# Side-chain replacements in a minibinder against a tail completion protein

The target is a tail completion protein, or possibly one domain of it. The site lies mainly on helices and neighbouring loops, where a cluster of acidic side chains sits among polar and hydrophobic ones.

Target sequence: MKDCGYAIRKAYFDKINANSYELSVYDTIAPDGSEPPFLLISSQTSVENSDKTSYNFDVSIQFDIVYRTFKSGEVGQKSVDEWANDLLEIIGTAPADYPNASPDFKIVTRNMASNQATFDYVEETYIFRRVIIVNHFVTQIL

Starting binder, 65 residues: NPPSDFDFDKLSDYQQRKLRRIIRKIIEDGGMDGLTESERFFLAKFQEEHNLTLEEVMEIVLENQ

Modelled complex:
């Protein structure tokens, strides 16, 4: 049994960067001193149906777009909306758009679980976040 | 690097569509002032990744419409 969460995060990281996605992409946390805007990719994995013939996993991938700005809330929200739409276009919807987790894993199916925008005003700046969660049913290729 | 060897067809569909949209907007507006933050960020990243000037990007896109 291999680590599915890392494999799926790396598959998305590679696909997003291969498309010249305009934001810096980080795995789980941004390095110290990183300035928004950026995209964070994180995961949570559970073993769903690891029986005698296969290892199967539910993998939740979270995409977190973070933007900090002194600009008005309307301008900041528009920028985050555009970055979110660009990300969704890269991720796609069809099975042909699934990121490549070969040779160790195959995404059998996925669905969008949520797409939520939040906004906060901290230390005289606006902080916008867009959190997109995609659930995956994944099988390990033995 | 000169754009003559750049292979536009190797770009993803997303990259091709976004570049065409951005370059058409620059031409129609006569400059970059009308680009959104997303469009400016994308163009800057694309230029850096491929070591291309704006003029070179425009030439590549216009040759491959």
């Amino acid at each position: 049994m291999k680590d599915c969460g890392y494999a799926i995060r790396k598959a998305y990281f590679d696909k997003i960067n291969a498309n010249s996605y305009e934001l810096s992409v980080y795995d789980t946390i941004a390095p110290d001193g990183s300035e928004p805007p950026f995209l964070l990719i994180s995961s949570q994995t559970s073993v769903e149906n690891s029986d005698k013939t296969s290892y199967n996993f539910d993998v939740s991938i979270q995409f977190d777009i973070v933007y900090r700005t002194f600009k008005s809330g309307e301008v900041g929200q528009k920028s985050v909306d555009e970055w979110a739409n660009d990300l969704l276009e890269i991720i796609g919807t069809a099975p042909a758009d699934y990121p490549n987790a070969s040779p160790d894993f195959k995404i059998v199916t996925r669905n969008m679980a949520s797409n939520q925008a939040t906004f906060d005003y901290v230390e005289e700046t606006y902080i916008f976040r867009r959190v997109i969660i995609v659930n995956h049913f994944v099988t390990q290729i033995l | 690097n000169p754009p003559s060897d750049f292979d536009f067809d190797k770009l993803s569909d997303y990259q091709q569509r976004k570049l065409r949209r951005i370059i058409r907007k620059i031409i129609e507006d006569g400059g970059m002032d009308g680009l959104t933050e997303s469009e400016r960020f994308f163009l800057a990243k694309f230029q850096e990744e491929h070591n291309l000037t704006l003029e070179e990007v425009m030439e590549i896109v216009l040759e491959n419409q």

The binder's first helix faces target residues Asn19, Ser20, Glu22, Asp86, Glu89 and Ile90. Its second helix reaches from the target's Tyr67, Lys71, Ser79, Glu82 and Trp83 across to the loop at Ser20 to Glu22.

All structures and outcomes described here are computed rather than measured. Each design is built from the running best, initially the starting binder, and compared with it.

## 1. K45Q

Binder Lys45, in helix 2, donates a hydrogen bond to the backbone of target Tyr21 and packs against Tyr21 and Glu22. Compared with the running best, K45Q produces looser predicted binding. The variant has no reliable pose, so its contacts cannot be read. Lysine's reach and positive charge may both matter beside this acidic loop.

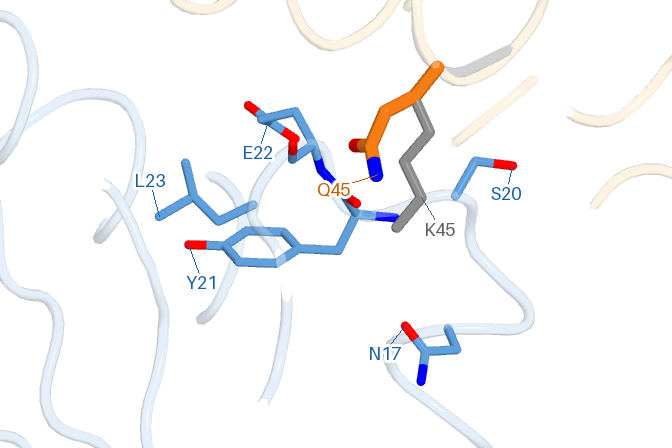
K45Q, laid onto the earlier design's pose near target Ser20, Tyr21 and Glu22, with the old side chain gray, the new one orange and target residues blue. Dashes in these pictures mark polar contacts in a single prediction; only those that persist from model to model count as bonds in the text.

## 2. F41N

Binder Phe41, also in helix 2, rests on target Glu22, Pro37 and Trp83. According to the prediction, the F41N variant binds worse than the running best. Its placement on the target is uncertain. A small polar amide is probably a poor cover for the nonpolar faces of proline and tryptophan.

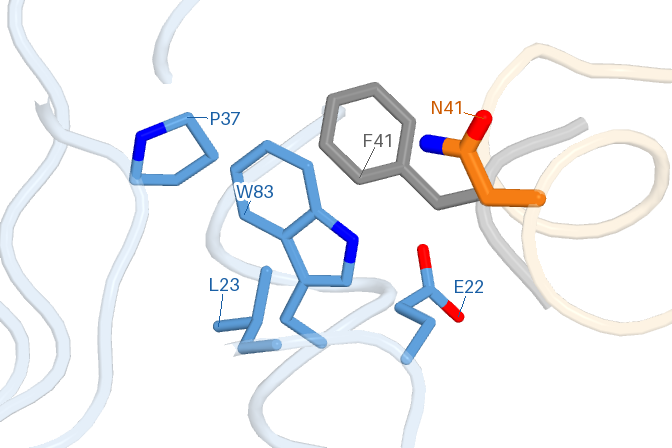
F41N beside target Glu22, Leu23, Pro37 and Trp83.

## 3. Y14F

Binder Tyr14, in helix 1, lies against target Asp86, Glu89 and Ile90 and hydrogen-bonds to Glu22. With Y14F, the modelled interaction is greatly reinforced, and this design becomes the running best.

Phe14 keeps the packing without the hydrogen bond. Binder Lys18 now packs on target Asp86 and binder Phe41 on target Leu23, while binder Lys45 loses its packing on target Glu22. The ring appears to be the useful part, and the hydroxyl may have cost more to bury than its bond returned.

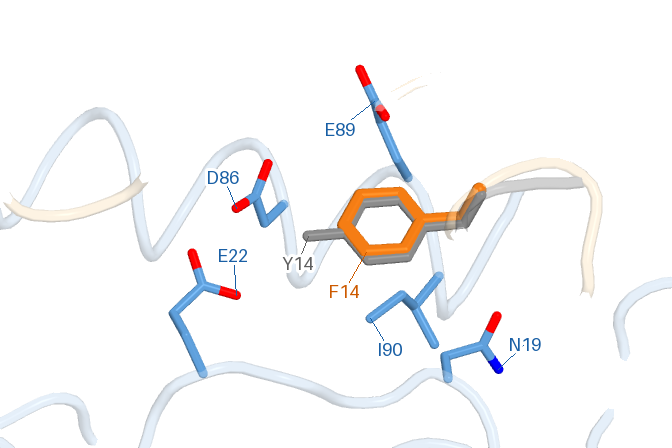
Y14F among target Glu22, Asp86, Glu89 and Ile90.

## 4. T36N

Binder Thr36, in the loop before helix 2, both hydrogen-bonds to and packs against target Glu82. The predicted effect of T36N is a looser hold on the target. Asn36 retains the bond but not the packing, which suggests that threonine's branched shape contributes a fit that hydrogen bonding alone does not replace.

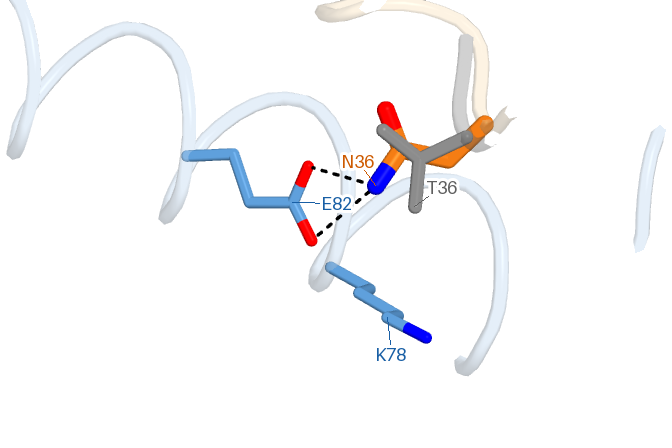
T36N near target Lys78 and Glu82.

## 5. K45S and F46M

In helix 2 of the binder, Lys45 bonds to the backbone of target Tyr21, while Phe46 only grazes target Ser20. The variant carrying K45S and F46M behaves as a severely compromised binder in the prediction. No dependable pose emerges. Serine is probably too short to stand in for lysine, consistent with design 1, but the contribution of F46M cannot be separated.

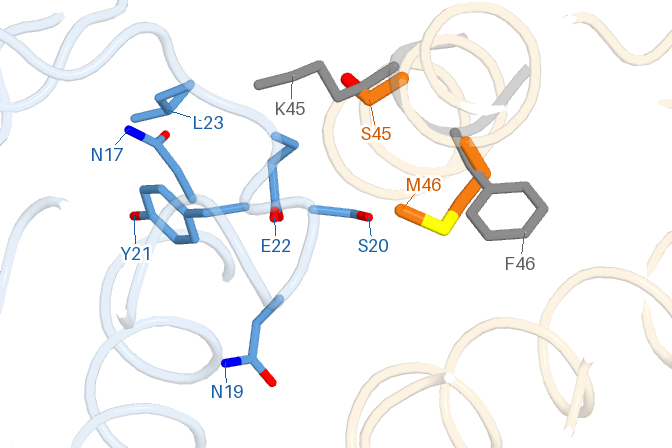
K45S and F46M, laid onto the earlier design's pose near target Asn19, Ser20, Tyr21 and Glu22.

## 6. E37Q and E49G

Binder Glu37, early in helix 2, forms a salt bridge with target Lys71, hydrogen-bonds to Tyr67 and Ser79, and packs on Trp83. Further along that helix, binder Glu49 bonds to and leans on target Ser20. Together, E37Q and E49G produce looser computed binding than the running best.

Gln37 preserves the hydrogen bonds and packing but loses the salt bridge, and Gly49 makes no lasting contact. Either loss could be responsible, as could glycine's tendency to destabilize a helix.

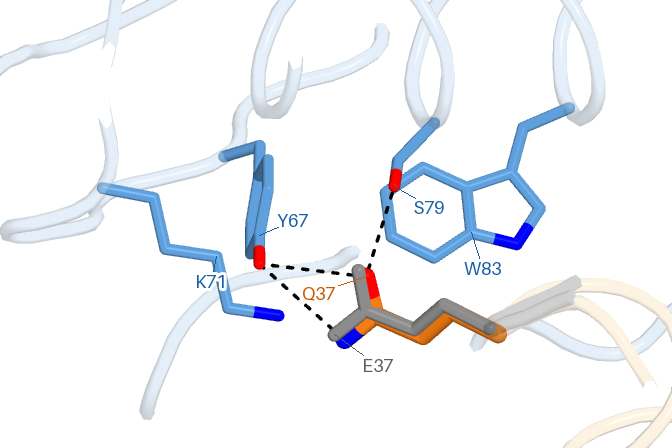
E37Q among target Tyr67, Lys71, Ser79 and Trp83.

## 7. Q15I

Binder Gln15, in helix 1, hydrogen-bonds to target Ser20 and the backbone of Ala18, and packs on Asn19 and Ser20. The Q15I variant is predicted to bind worse than the running best. Ile15 keeps the packing but cannot hydrogen-bond through its side chain. This polar stretch of the target seems to need an amide partner more than a hydrophobic one.

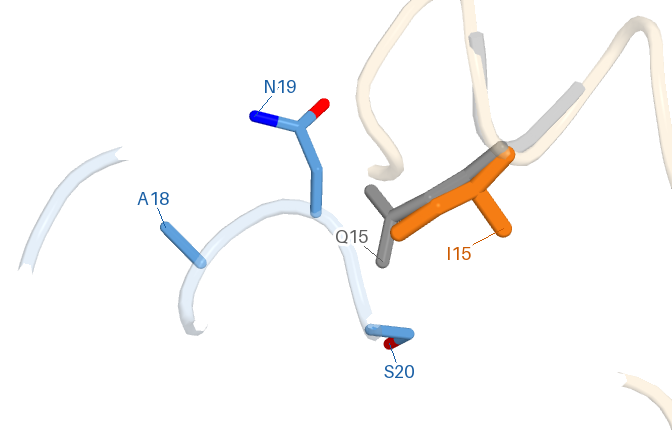
Q15I beside target Ala18, Asn19 and Ser20.

## 8. S38T

Binder Ser38, in helix 2, hydrogen-bonds to target Glu22 and Asp86 and sits against Glu82. With S38T, the modelled interaction is essentially undisturbed, and the replacement is not carried forward.

Thr38 bonds to target Glu82 instead and packs on Ser79, Glu82 and Trp83, while binder Lys18 loses its packing on target Asp86. The gains and losses appear to balance, so either small hydroxyl side chain can serve.

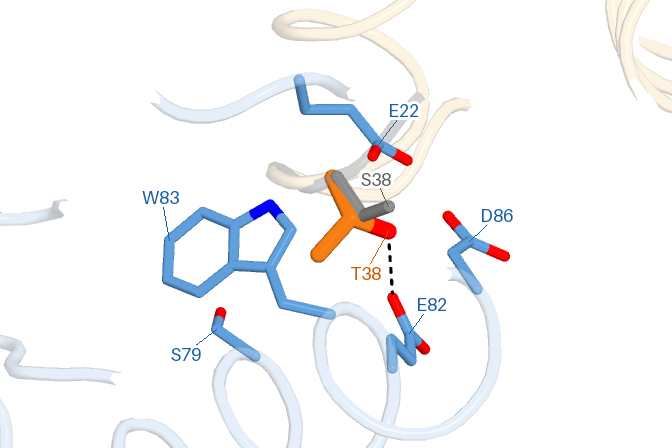
S38T among target Glu22, Ser79, Glu82, Trp83 and Asp86.

## 9. S38N and K45W

These helix 2 replacements alter binder Ser38, which bonds to target Glu22 and Asp86, and binder Lys45, which bonds to the backbone of target Tyr21. The computed effect of S38N with K45W is a much looser hold. The binder can no longer be placed with confidence. Both new side chains are bulkier and might crowd the interface. Losing Lys45 fits the earlier results, but neither replacement is tested alone.

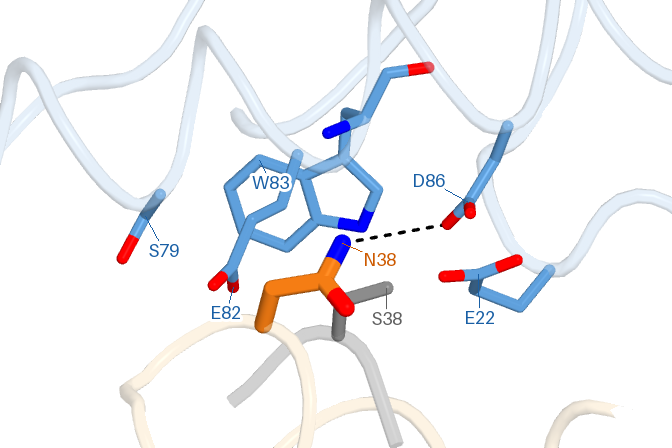
S38N near target Glu22, Glu82, Trp83 and Asp86.

## 10. N1P and D9E

Binder Asn1 and Asp9 lie in the N-terminal loop, and neither touches the target consistently. The variant with N1P and D9E behaves, in the prediction, much like the running best, which is retained. Pro1 and Glu9 also stay clear of the target, which probably explains the lack of effect.

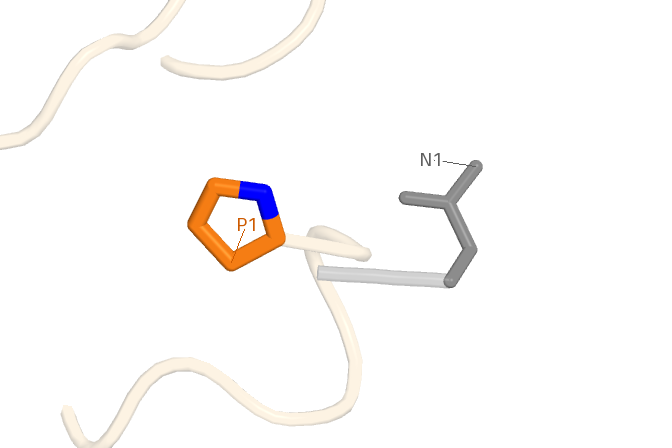
N1P, with the old binder laid onto the new pose and no target residue close enough to be drawn.

## 11. F41Q

In the running best, binder Phe41 covers target Glu22, Leu23, Pro37 and Trp83. F41Q produces far looser predicted binding. As with asparagine here, no trustworthy pose is obtained. Glutamine's extra length does not help, which points to the polar amide as the likely problem on this largely hydrophobic patch.

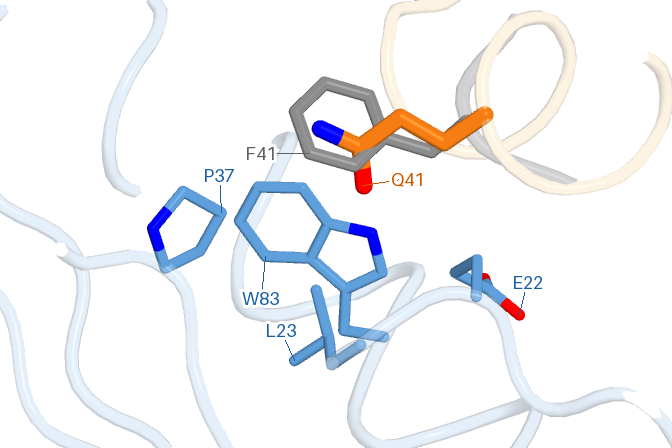
F41Q beside target Glu22, Leu23, Pro37 and Trp83.

## 12. D13S and R21E

Binder Asp13 and Arg21 are both in helix 1, without persistent target contacts. According to the prediction, the variant with D13S and R21E binds better than the running best, and both replacements are carried forward.

Neither new side chain engages the target. Binder Arg17 gains a salt bridge with target Asp86, while binder Lys18 loses its packing on that residue. Altered charges along the helix may reposition Arg17, but the contacts do not establish this or show which replacement matters.

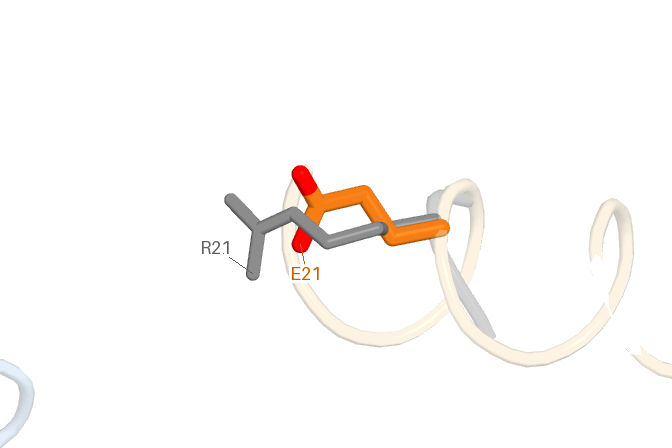
R21E, with no target residue close enough to be drawn.

## 13. Q15Y

Binder Gln15 still bonds to target Ser20 and the backbone of Ala18, and packs on Asn19. With Q15Y, the computed interaction is badly undermined.

Tyr15 packs on target Asn19 and Ser20 but forms neither hydrogen bond. Binder Arg17 and Ser38 lose their links to target Asp86, and binder Phe42 leaves target Ser20, although binder Lys45 regains packing on target Glu22. As with isoleucine, the missing amide is a likely cause, and the bulky ring may also displace neighbouring contacts.

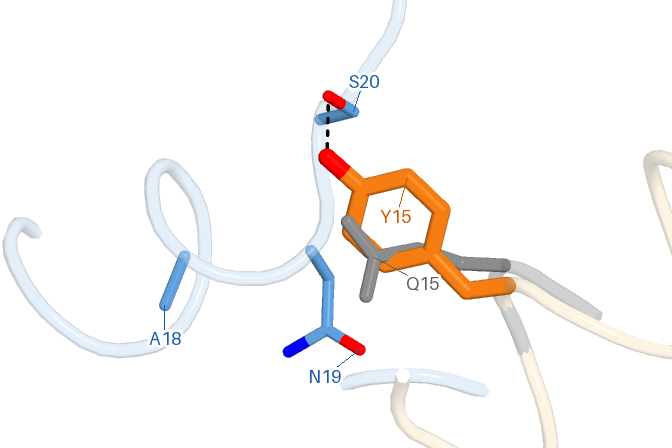
Q15Y beside target Ala18, Asn19 and Ser20.

## 14. E63L

Binder Glu63, in helix 3, has no regular contact with the target. E63L leaves the predicted hold neither tighter nor looser, and is not kept. Leu63 likewise lies off the interface. Binder Lys18 recovers its packing on target Asp86, apparently to little effect.

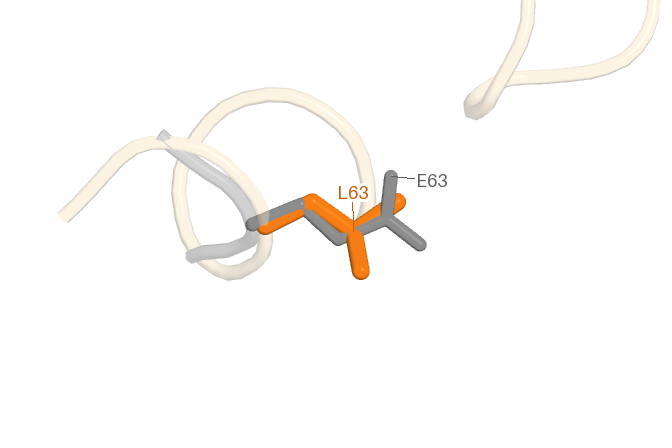
E63L, with no target residue close enough to be drawn.

## 15. F41M

Binder Phe41 continues to span target Glu22, Leu23, Pro37 and Trp83. Variant F41M behaves as an improved binder in the prediction and becomes the running best.

Met41 packs only on target Glu22 and Trp83. Binder Lys18 gains packing on target Asp86 and binder Lys45 on target Tyr21, while binder Glu39 comes close to the like-charged target Glu82. Unlike the amides tried here, methionine remains hydrophobic, and its flexibility may let neighbouring side chains settle more closely.

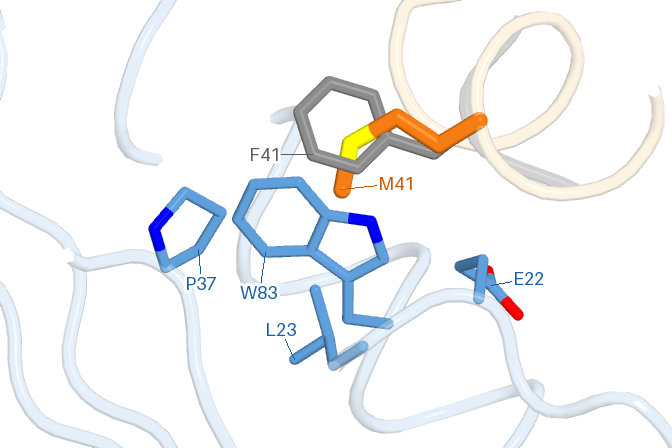
F41M beside target Glu22, Leu23, Pro37 and Trp83.

## 16. F14M

Binder Phe14 packs against target Asp86, Glu89 and Ile90. Compared with the running best, F14M produces looser modelled binding. Met14 touches the same residues, and binder Glu39 moves away from target Glu82, so the contacts do not explain the decline. A flat, rigid ring may simply fit this helical surface better than a flexible chain.

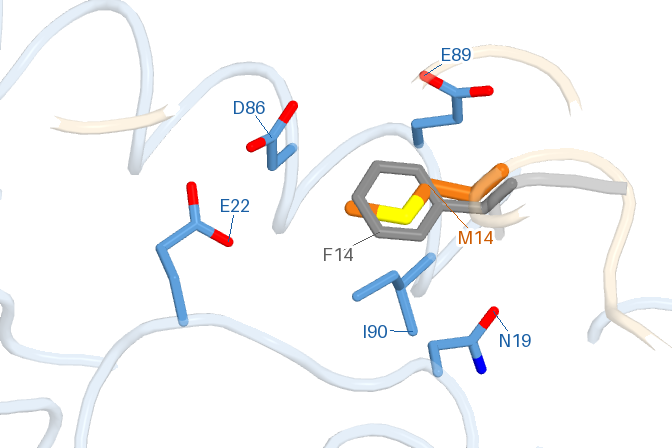
F14M among target Glu22, Asp86, Glu89 and Ile90.

## 17. K18F

Binder Lys18, in helix 1, forms salt bridges with target Glu22, Glu82 and Asp86 and packs on Asp86. The K18F variant is expected to bind worse than the running best.

Phe18 retains only the packing. Binder Arg17 also loses its bridge to target Asp86 and binder Lys45 its packing on target Tyr21, although binder Glu39 is no longer near target Glu82. A neutral ring probably leaves the acidic cluster without the countercharge it needs.

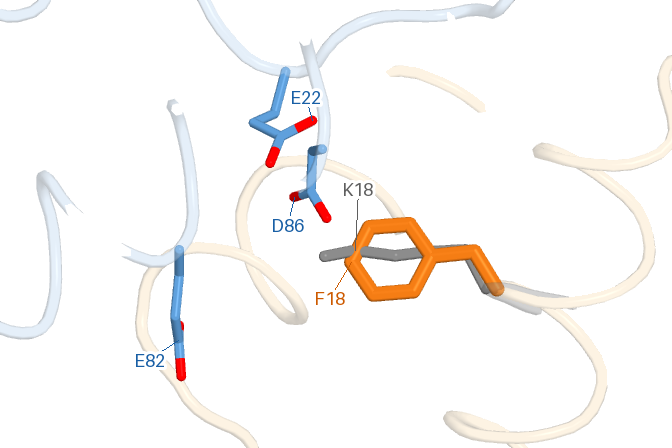
K18F facing target Glu22, Glu82 and Asp86.

## The best design and what the target favors

The best design overall is design 15, which carries D13S, Y14F, R21E and F41M. It has a confidently modelled interface and is predicted to bind far better than the starting binder.

Final sequence: NPPSDFDFDKLSSFQQRKLREIIRKIIEDGGMDGLTESERMFLAKFQEEHNLTLEEVMEIVLENQ

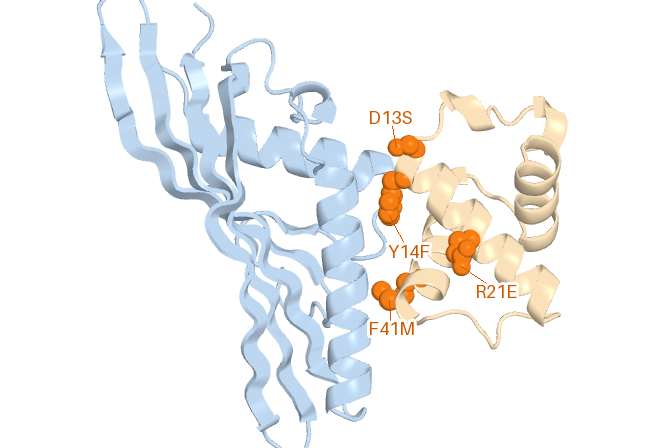
The whole final complex, with the target pale blue, the binder pale orange and side chains that differ from the start as orange spheres.

The predictions favor hydrophobic side chains at binder positions 14 and 41. Position 14, against target Ile90 and its acidic neighbours, prefers phenylalanine to tyrosine or methionine. Position 41, against target Trp83, prefers methionine to phenylalanine and does poorly with polar amides.

The target's acidic cluster favors positive charge, supplied by binder Lys18 and, on the evidence of contacts alone, Arg17. Binder Thr36 and serine or threonine at position 38 provide compact hydroxyl partners. Along target residues 18 to 22, the preferred partners are binder Gln15 and Lys45, both of which hydrogen-bond to the backbone. Binder Glu37 and Glu49 appear worth keeping, and Ser13 and Glu21 help indirectly, though each pair is tested only together. The replacements tried at binder positions 1, 9 and 63 make little difference.

The predictions argue chiefly against making binder position 41 polar, removing the lysines at 18 or 45, and trading the hydrogen bonds of Gln15 for bulk.